Fitting an antibody to a bacterial acyl-CoA thioesterase

The surface our antibody covers is a stretch of beta strands and neighbouring loops, with charged side chains scattered across it. It belongs to an acyl-CoA thioesterase from Sphingomonadales, and the binder is an antibody Fv. Everything I say about structure and binding comes from model predictions, so please don't take it as experimental evidence.

Here is the target: MADSFRMALNPAPEDIDENGHVNNIVYVKWLQDVATSHWAAIAPAEAQARYLWVISRQEIDYRAPSFAGETLQAETWAENPKGARFDRYTRITGPDGSLRVQAKTTWVIMDRELKRPARLRPELIALFLKS

And here is the starting antibody: VH: EVQLVESGGGVVQPGGSLRLSCAASGFTVSNNSMHWVRQAPGKGLEWVSVIYANRVGPYYADSVKGRFSISRDDSKNSLYLQMNSLRTEDTALYYCAKIEALYIPTQKSTSYAMGVWGQGTTVTVSS VL: QSVLTQPPSASGTPGQRVTISCSGSSSNIIAIFINWYQQLPGTAPKLLIYSNDNRPSGVPDRFSGSKSGTSASLAISGLQSEDEADYYCAALGDDNKWVFGGGTKLTVL

Predicted structure:
Amino acid sequence: MADSFRMALNPAPEDIDENGHVNNIVYVKWLQDVATSHWAAIAPAEAQARYLWVISRQEIDYRAPSFAGETLQAETWAENPKGARFDRYTRITGPDGSLRVQAKTTWVIMDRELKRPARLRPELIALFLKS
Amino acid sequence: EVQLVESGGGVVQPGGSLRLSCAASGFTVSNNSMHWVRQAPGKGLEWVSVIYANRVGPYYADSVKGRFSISRDDSKNSLYLQMNSLRTEDTALYYCAKIEALYIPTQKSTSYAMGVWGQGTTVTVSS
Amino acid sequence: QSVLTQPPSASGTPGQRVTISCSGSSSNIIAIFINWYQQLPGTAPKLLIYSNDNRPSGVPDRFSGSKSGTSASLAISGLQSEDEADYYCAALGDDNKWVFGGGTKLTVL
């Protein structure tokens, strides 16, 4: 089974627009929060100190609105590692089980010291693709 | 005890209309995602429609969109399917189903599946 | 157009292990968690597996699910005659609509 990471998302009052919906820019923030939380949960301290991730492409589908007072659930996983690139999929669902947002984000792993893309070595890939 | 009982099926000519009902007990329909699923004789399951709890949707299968309408009546704790412009290919056993929120302790998360089903009501569309 | 494909039939003898596959033709569908349903003759479907590999209370542990990449599987070990039924995979699509696979008729020889 592909290893996935789950996280609750709770809209704050400032996240809600005048239509009573979670603002689309908040989802962009949440997608980053979920990705960084996943990395923080699975990566050894050495890897976190050596590497950082930057986005090269993000595709976001806004499927249904979310509302104040809801607790949403994000689920994220990574697939298709190639060179320095890894595809991250994220789904955000409401307490009614409906899909609110889905996204595909292409991340590039960077070496902090050398300031350039690093190669995704097998041990790094294994952190995301637990067998 | 959670139960769903469908009714309102029958025989109708092509182009006709029919309204199916699903009476729920043991839970509140308005707080839950509710579905219609059909099964033509000798065929597989086909999802028809959903109404979600938080004003999300409703959504319909392409085969019925524009002809069928899902709704609920909170005072009667019931789900409905209004079927208009019926066709012979709409002949089926129609189930209503409730989404179950299924906790996964090892992941501290919730998954969703149609976990409660009625026995179905039969719709026959023929001349 | 179905986005979940199952073999139309499967068979086994009592005591054996049988698997039923479910595959999608779209990466969006494959990224969605798969549920499995058992439908005994003349009865409503019963939830058997949810979220790829979780069993609801009351489902025997000889039923198990898995998902790898573009394919999901239902496995039945210690096959019994009462396992003769139709089996469906299902998923919530990326458009808030649900889809069922075409179903697999399991025959116990």

Binder residues carry HC or LC, for heavy or light chain, and are numbered sequentially along each chain, not by an antibody scheme. Residues without that prefix are the target's. Picture its loop from Pro95 to Leu99, strands displaying Arg6, Gln73 and Glu75, and further loop residues at Arg63, Ala64 and Glu70. Each step mutates the running best, initially the starting design.

We begin with HC S33R, LC F33L and LC N96W, a large predicted regression from the running best. Originally, HC Ser33 hydrogen-bonds to the backbone of Asp96, LC Phe33 rests on Glu75, and LC Asn96 lies against Ser98 and Leu99, bonding to the latter's backbone. The variant cannot be placed reliably. Two small polar residues become bulky beside one loop, so crowding is a possible cause.

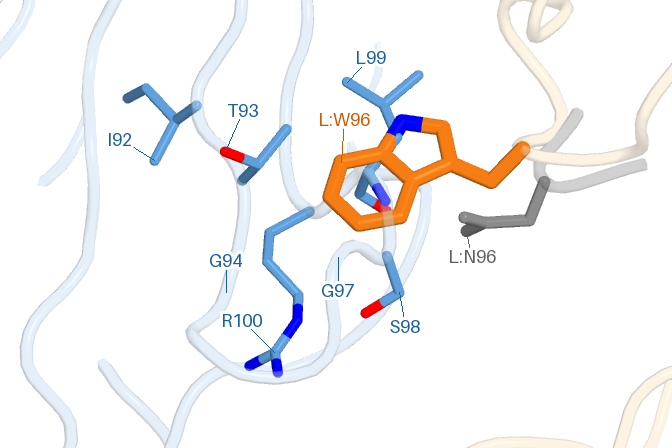
LC N96W near the target's Gly97 to Arg100, overlaid on the earlier pose, with the old side chain gray, the new orange and target residues blue. Dashes in these pictures mark polar contacts in a single prediction; some don't hold up in repeat predictions, and the text doesn't count them.

Next come HC S33G, LC S51D and LC N96I, modelled as far looser than the running best. Again there is no trustworthy pose. LC Ser51 only grazes Arg6, so I suspect the other two mutations: neither glycine nor isoleucine has a side chain that can hydrogen-bond to the target's backbone.

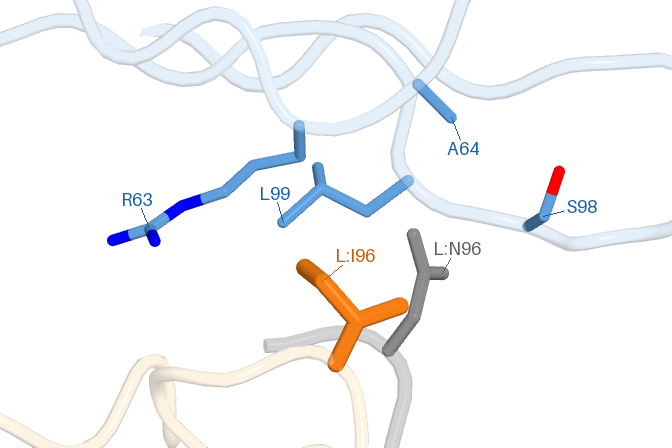
LC N96I overlaid on the earlier pose, beside the target's Arg63, Ser98 and Leu99.

The bottom line on HC S109K, LC G93E and LC D94H is poorer predicted binding. HC Ser109 normally hydrogen-bonds to Arg6, LC Asp94 forms a salt bridge with Arg63, and LC Gly93 brushes Arg91 and Leu99. The new arrangement is uncertain, but placing lysine by one arginine and withdrawing an acid from another could both hurt.

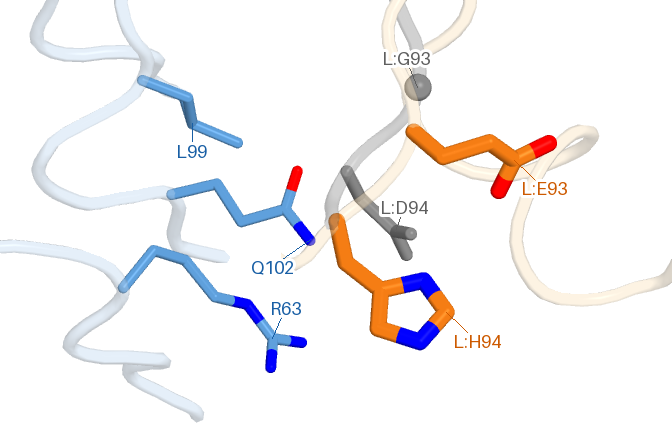
LC D94H and LC G93E with the target's Arg63, Leu99 and Gln102.

The HC I99M variant is predicted to bind more avidly than the running best. In the third heavy-chain loop, isoleucine makes no steady contact, whereas methionine just reaches Asp96 and Gly97. Nearby, HC Tyr52 now packs against Gly97, HC Asn54 against Asp96, and HC Tyr112 bonds to the backbone of Pro95, although the salt bridge from LC Asp94 to Arg63 drops out. Perhaps the flexible, unbranched side chain lets the target loop settle in. We carry it forward.

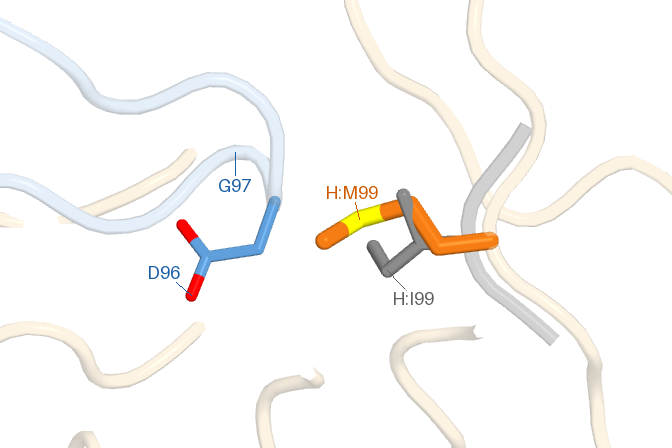
HC I99M beside the target's Asp96 and Gly97.

Following HC N54I, HC I104Q and LC N96W, the binder is predicted to hold less tightly. It also sits differently. HC Asn54's bonds to Glu70 and Asp96 give way to an isoleucine skimming Met1 and Leu129. HC position 104 drifts from Arg6 to Leu127, and LC Trp96 lands on Pro122 and Ile125. I infer that these polar anchors help specify the site.

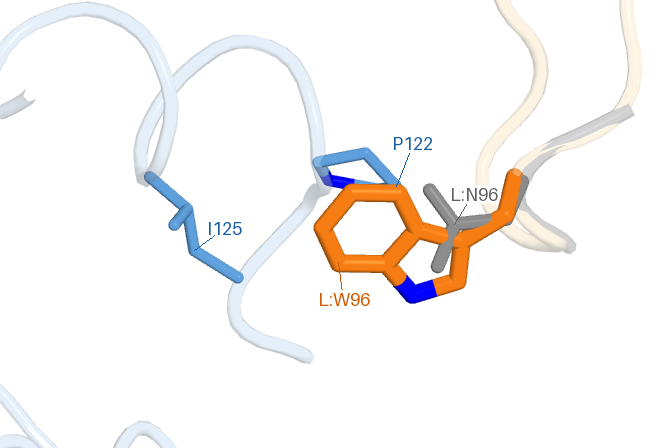
LC N96W with the target's Pro122 and Ile125, the old binder superimposed on the new pose.

Now HC R55G, HC Y112F and LC F33H, which are expected to strengthen the complex. HC Gly55 gives up the arginine's contact with Phe67. HC Phe112 lacks the hydroxyl that bonded to Pro95, but its ring covers Pro95, Asp96 and Gly97. LC His33 trades packing on Arg6 and Glu75 for a hydrogen bond to Glu75, a sensible match for a carboxylate. Elsewhere, HC Val56 meets Arg100, LC Ile32 meets Met1, and the Arg63 salt bridge returns. We keep all three, without knowing which deserves the credit.

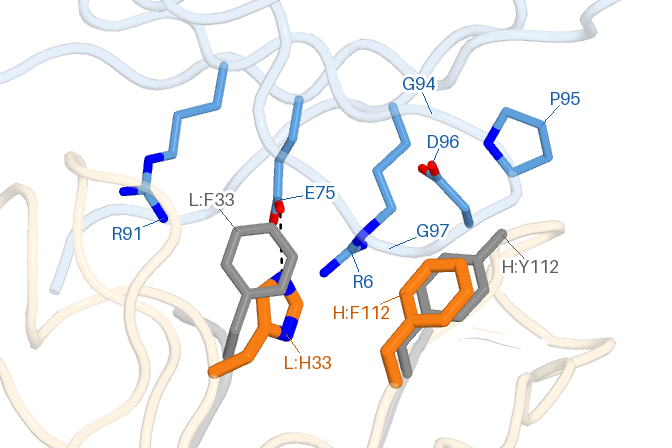
HC Y112F and LC F33H with the target's Arg6, Glu75 and Pro95 to Gly97.

With HC S33G, LC I32V and LC N96Q, the prediction is a steep decline from the running best. No dependable pose emerges. Valine trims LC Ile32, which lies on Met1, Trp77 and Arg91. Glycine removes the hydroxyl that holds Asp96, and glutamine, though still an amide, may be too long to reproduce the bond to Leu99.

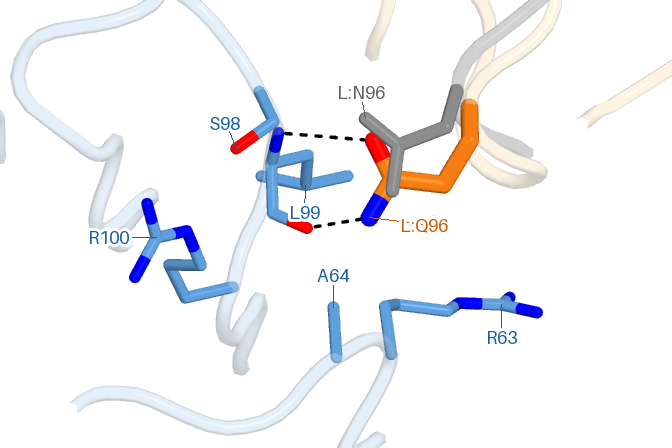
LC N96Q with the target's Arg63, Ala64 and Ser98 to Arg100.

Consider HC S33L on its own: predicted to be much looser than the running best. The serine's bond to the Asp96 backbone becomes impossible, and the binder has no convincing placement. This time one mutation is responsible. Since the glycine and arginine variants also fare badly, my reading is that this site needs both a small size and a hydroxyl.

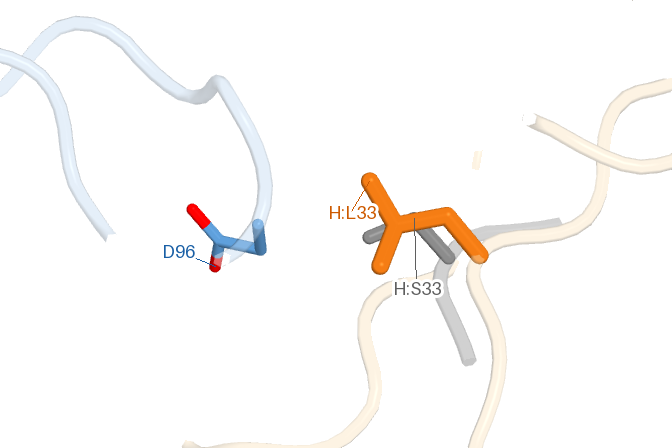
HC S33L next to the target's Asp96.

For HC T110N, the verdict is predicted binding essentially unaffected. Threonine and asparagine make the same backbone hydrogen bond with Gln73, which suggests the side chain matters little here. The running best keeps its threonine.

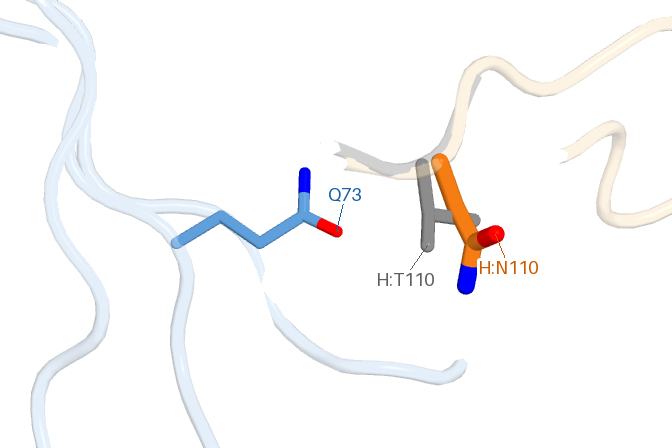
HC T110N beside the target's Gln73.

The variant with HC S109Y, LC A31I and LC I32V is predicted to bind better than the running best. Where the serine touches only Arg6, HC Tyr109 spreads across Arg6, Gln73 and Glu75, as a flat ring can over long side chains. LC position 31 has no steady contact either way, and LC Val32 keeps Trp77 and Arg91 while releasing Met1. The tyrosine is the plausible contributor, though it is not tested alone. All three go forward.

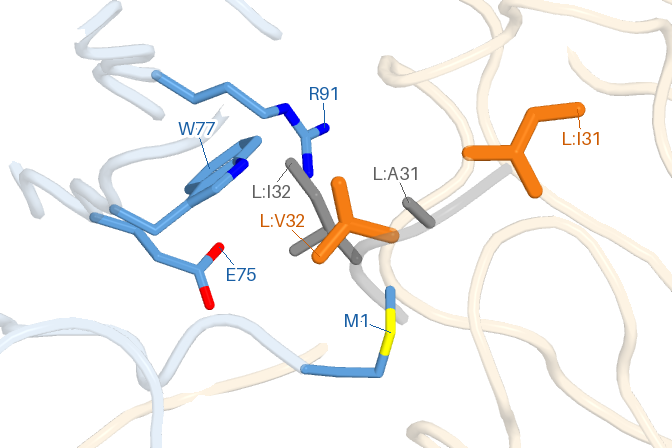
LC I32V and LC A31I with the target's Met1, Glu75, Trp77 and Arg91.

After HC Q107P, HC Y109P and LC N96Q, the computed grip is far weaker. HC Gln107 ordinarily bonds to Arg6, with HC Tyr109 packed alongside, and LC Asn96 holds Leu99. I have no reliable new pose to offer, but prolines remove those heavy-chain side chains and could also distort their loop.

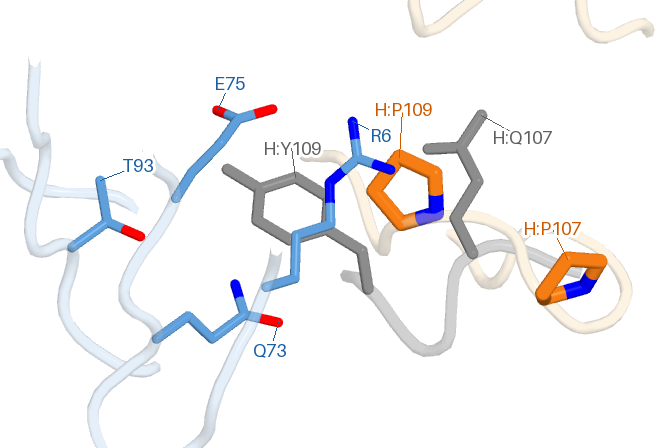
HC Y109P and HC Q107P overlaid on the earlier pose, near the target's Arg6, Gln73 and Glu75.

Take HC S33I, HC F112W and LC H33K, expected to weaken the complex greatly. HC Ile33 touches Asp96 without the hydrogen bond, and HC Trp112 retains Asp96 and Gly97 but loses Pro95. LC Lys33 gains a salt bridge to Glu75, yet brings positive charge close to Arg6. HC Asn54 also lets go of Glu70, and HC Tyr52 of Gly97. The new ion pair apparently cannot pay for all that.

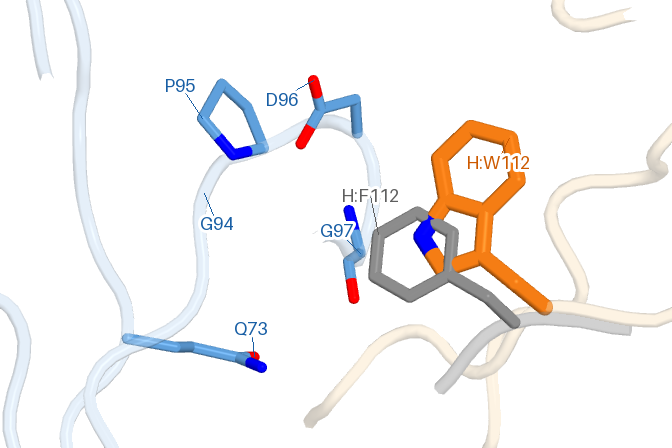
HC F112W with the target's Gln73 and Gly94 to Gly97.

Then we have HC S33V, HC F112W and LC N96L, a major predicted setback against the running best. The pose is unresolved. Valine and leucine cannot supply the side-chain bonds to Asp96 and Leu99, and tryptophan enlarges the ring over Pro95. Because tryptophan appears only alongside the loss of HC Ser33, we cannot judge it separately.

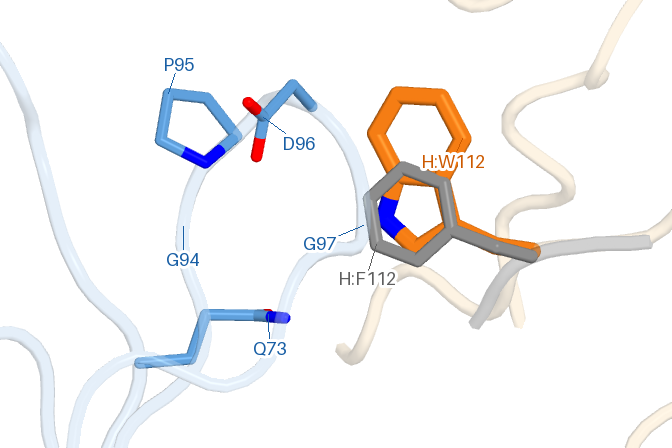
HC F112W overlaid on the earlier pose, beside the target's Gly94 to Gly97.

I turn to HC V56K, LC D94W and LC N96S, computed to be a great deal looser than the running best. HC Val56 nestles against Ala64, Ser98 and Arg100; lysine reaches Phe67 and pairs with Glu70, but sits near the like-charged Arg100. LC Trp94 packs on Trp77, Arg91 and Gln102 at the cost of the Arg63 salt bridge. LC Ser96 hardly reaches Leu99, and HC Asn54 and HC Met99 slacken on the target loop. Added bulk seems a poor exchange for that close fit.

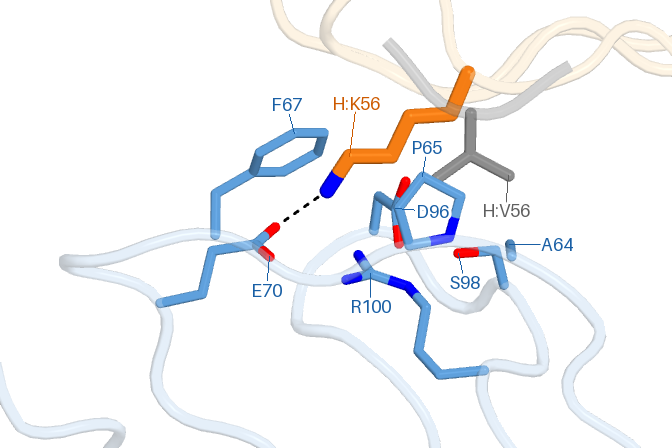
HC V56K among the target's Ala64, Phe67, Glu70, Ser98 and Arg100.

The upshot of HC Y109E is poorer predicted binding. Glutamate forms a salt bridge with Arg6, but loses the tyrosine's packing on Gln73 and Glu75 and places its charge near Glu75. With opposite charges so close together on the target, a neutral ring appears to suit both better.

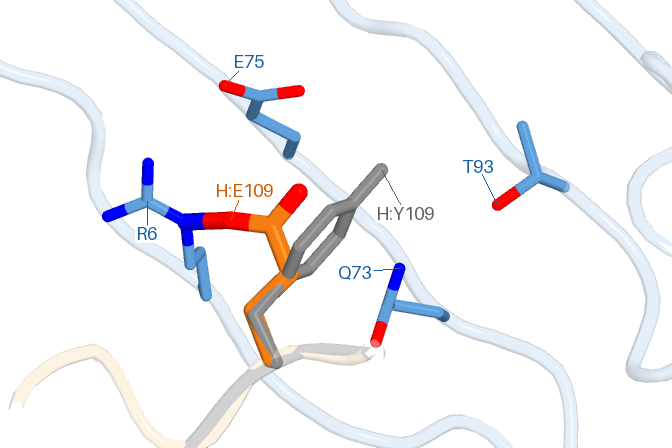
HC Y109E with the target's Arg6, Gln73 and Glu75.

The HC N54D, HC Y109H and LC D94S variant is expected to bind much less avidly than the running best. HC Asp54 gains Ser98 and a salt bridge to Arg100, but now faces the acids Glu70 and Asp96, without the asparagine's bond to Glu70. HC His109 bonds to Arg6 yet misses Glu75. LC Ser94 retains only the backbone bond with Arg63, and HC Tyr52 and HC Met99 lose Gly97. Repulsion and lost contacts may both contribute.

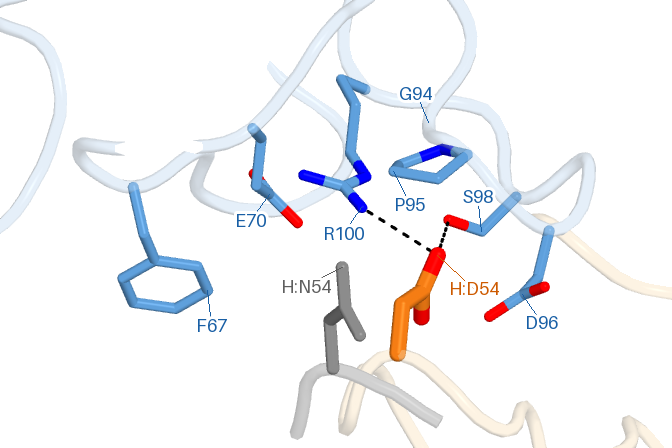
HC N54D with the target's Glu70, Asp96, Ser98 and Arg100.

Following HC Y52F, HC A53G and LC N96D, the binder is modelled as far less tightly bound. HC Phe52 keeps Asp96 and Ser98 but not Gly97, and HC Gly53 forfeits a faint touch on Asp96. LC Asp96 still touches Leu99 but loses Ser98 and the backbone bond, perhaps because aspartate cannot donate as an amide does. HC Asn54 also slips off Glu70. These modest changes seem to loosen the target loop from both sides.

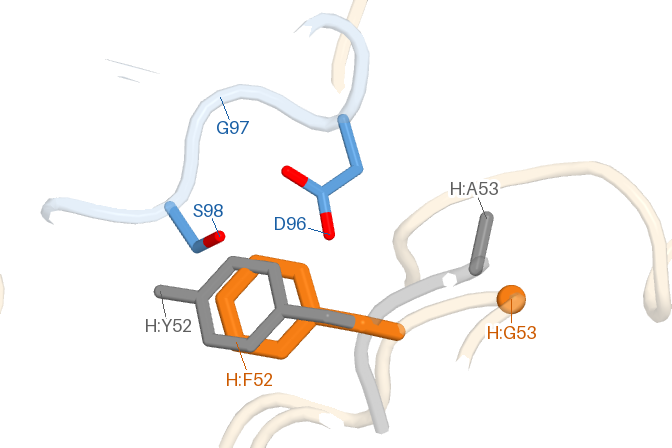
HC Y52F and HC A53G with the target's Asp96, Gly97 and Ser98.

The best design overall therefore carries HC R55G, I99M, S109Y and Y112F, with LC A31I, I32V and F33H. It has a confidently modelled interface and is predicted to bind far better than the start.

Its sequence is: VH: EVQLVESGGGVVQPGGSLRLSCAASGFTVSNNSMHWVRQAPGKGLEWVSVIYANGVGPYYADSVKGRFSISRDDSKNSLYLQMNSLRTEDTALYYCAKMEALYIPTQKYTSFAMGVWGQGTTVTVSS VL: QSVLTQPPSASGTPGQRVTISCSGSSSNIIIVHINWYQQLPGTAPKLLIYSNDNRPSGVPDRFSGSKSGTSASLAISGLQSEDEADYYCAALGDDNKWVFGGGTKLTVL

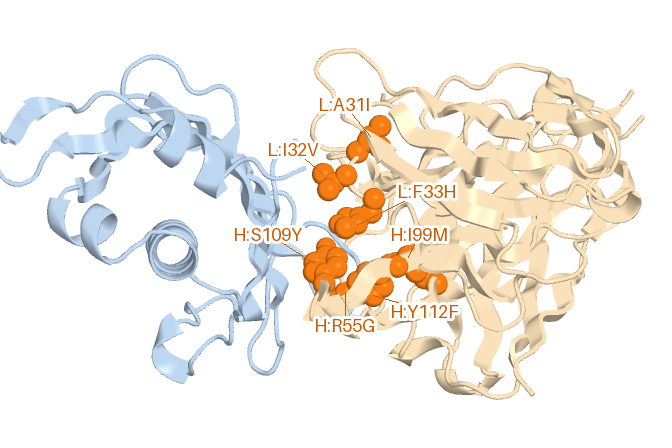
The whole final complex, with the target pale blue, the binder pale orange and side chains that differ from the start as orange spheres.

So what does this target want? The predictions favor a close fit around its Pro95 to Leu99 loop: a small hydroxyl at HC 33, short amides at HC 54 and LC 96, aromatic rings at HC 52 and HC 112, compact valine at HC 56, and flexible methionine at HC 99. The evidence is most direct for HC 33 and HC 99. Every variant lacking LC Asn96 is predicted to lose ground, though always with other mutations present.

Across the strands, they favor glutamine at HC 107 for Arg6, a neutral aromatic at HC 109, histidine at LC 33 for Glu75, and a small hydrophobe at LC 32 against Trp77 and Arg91. An acid at LC 94 complements Arg63, while HC 110 contributes through its backbone and tolerates asparagine. They argue against replacing the polar anchors with greasy side chains, and against chasing a salt bridge where the new charge also meets a neighbour of its own sign.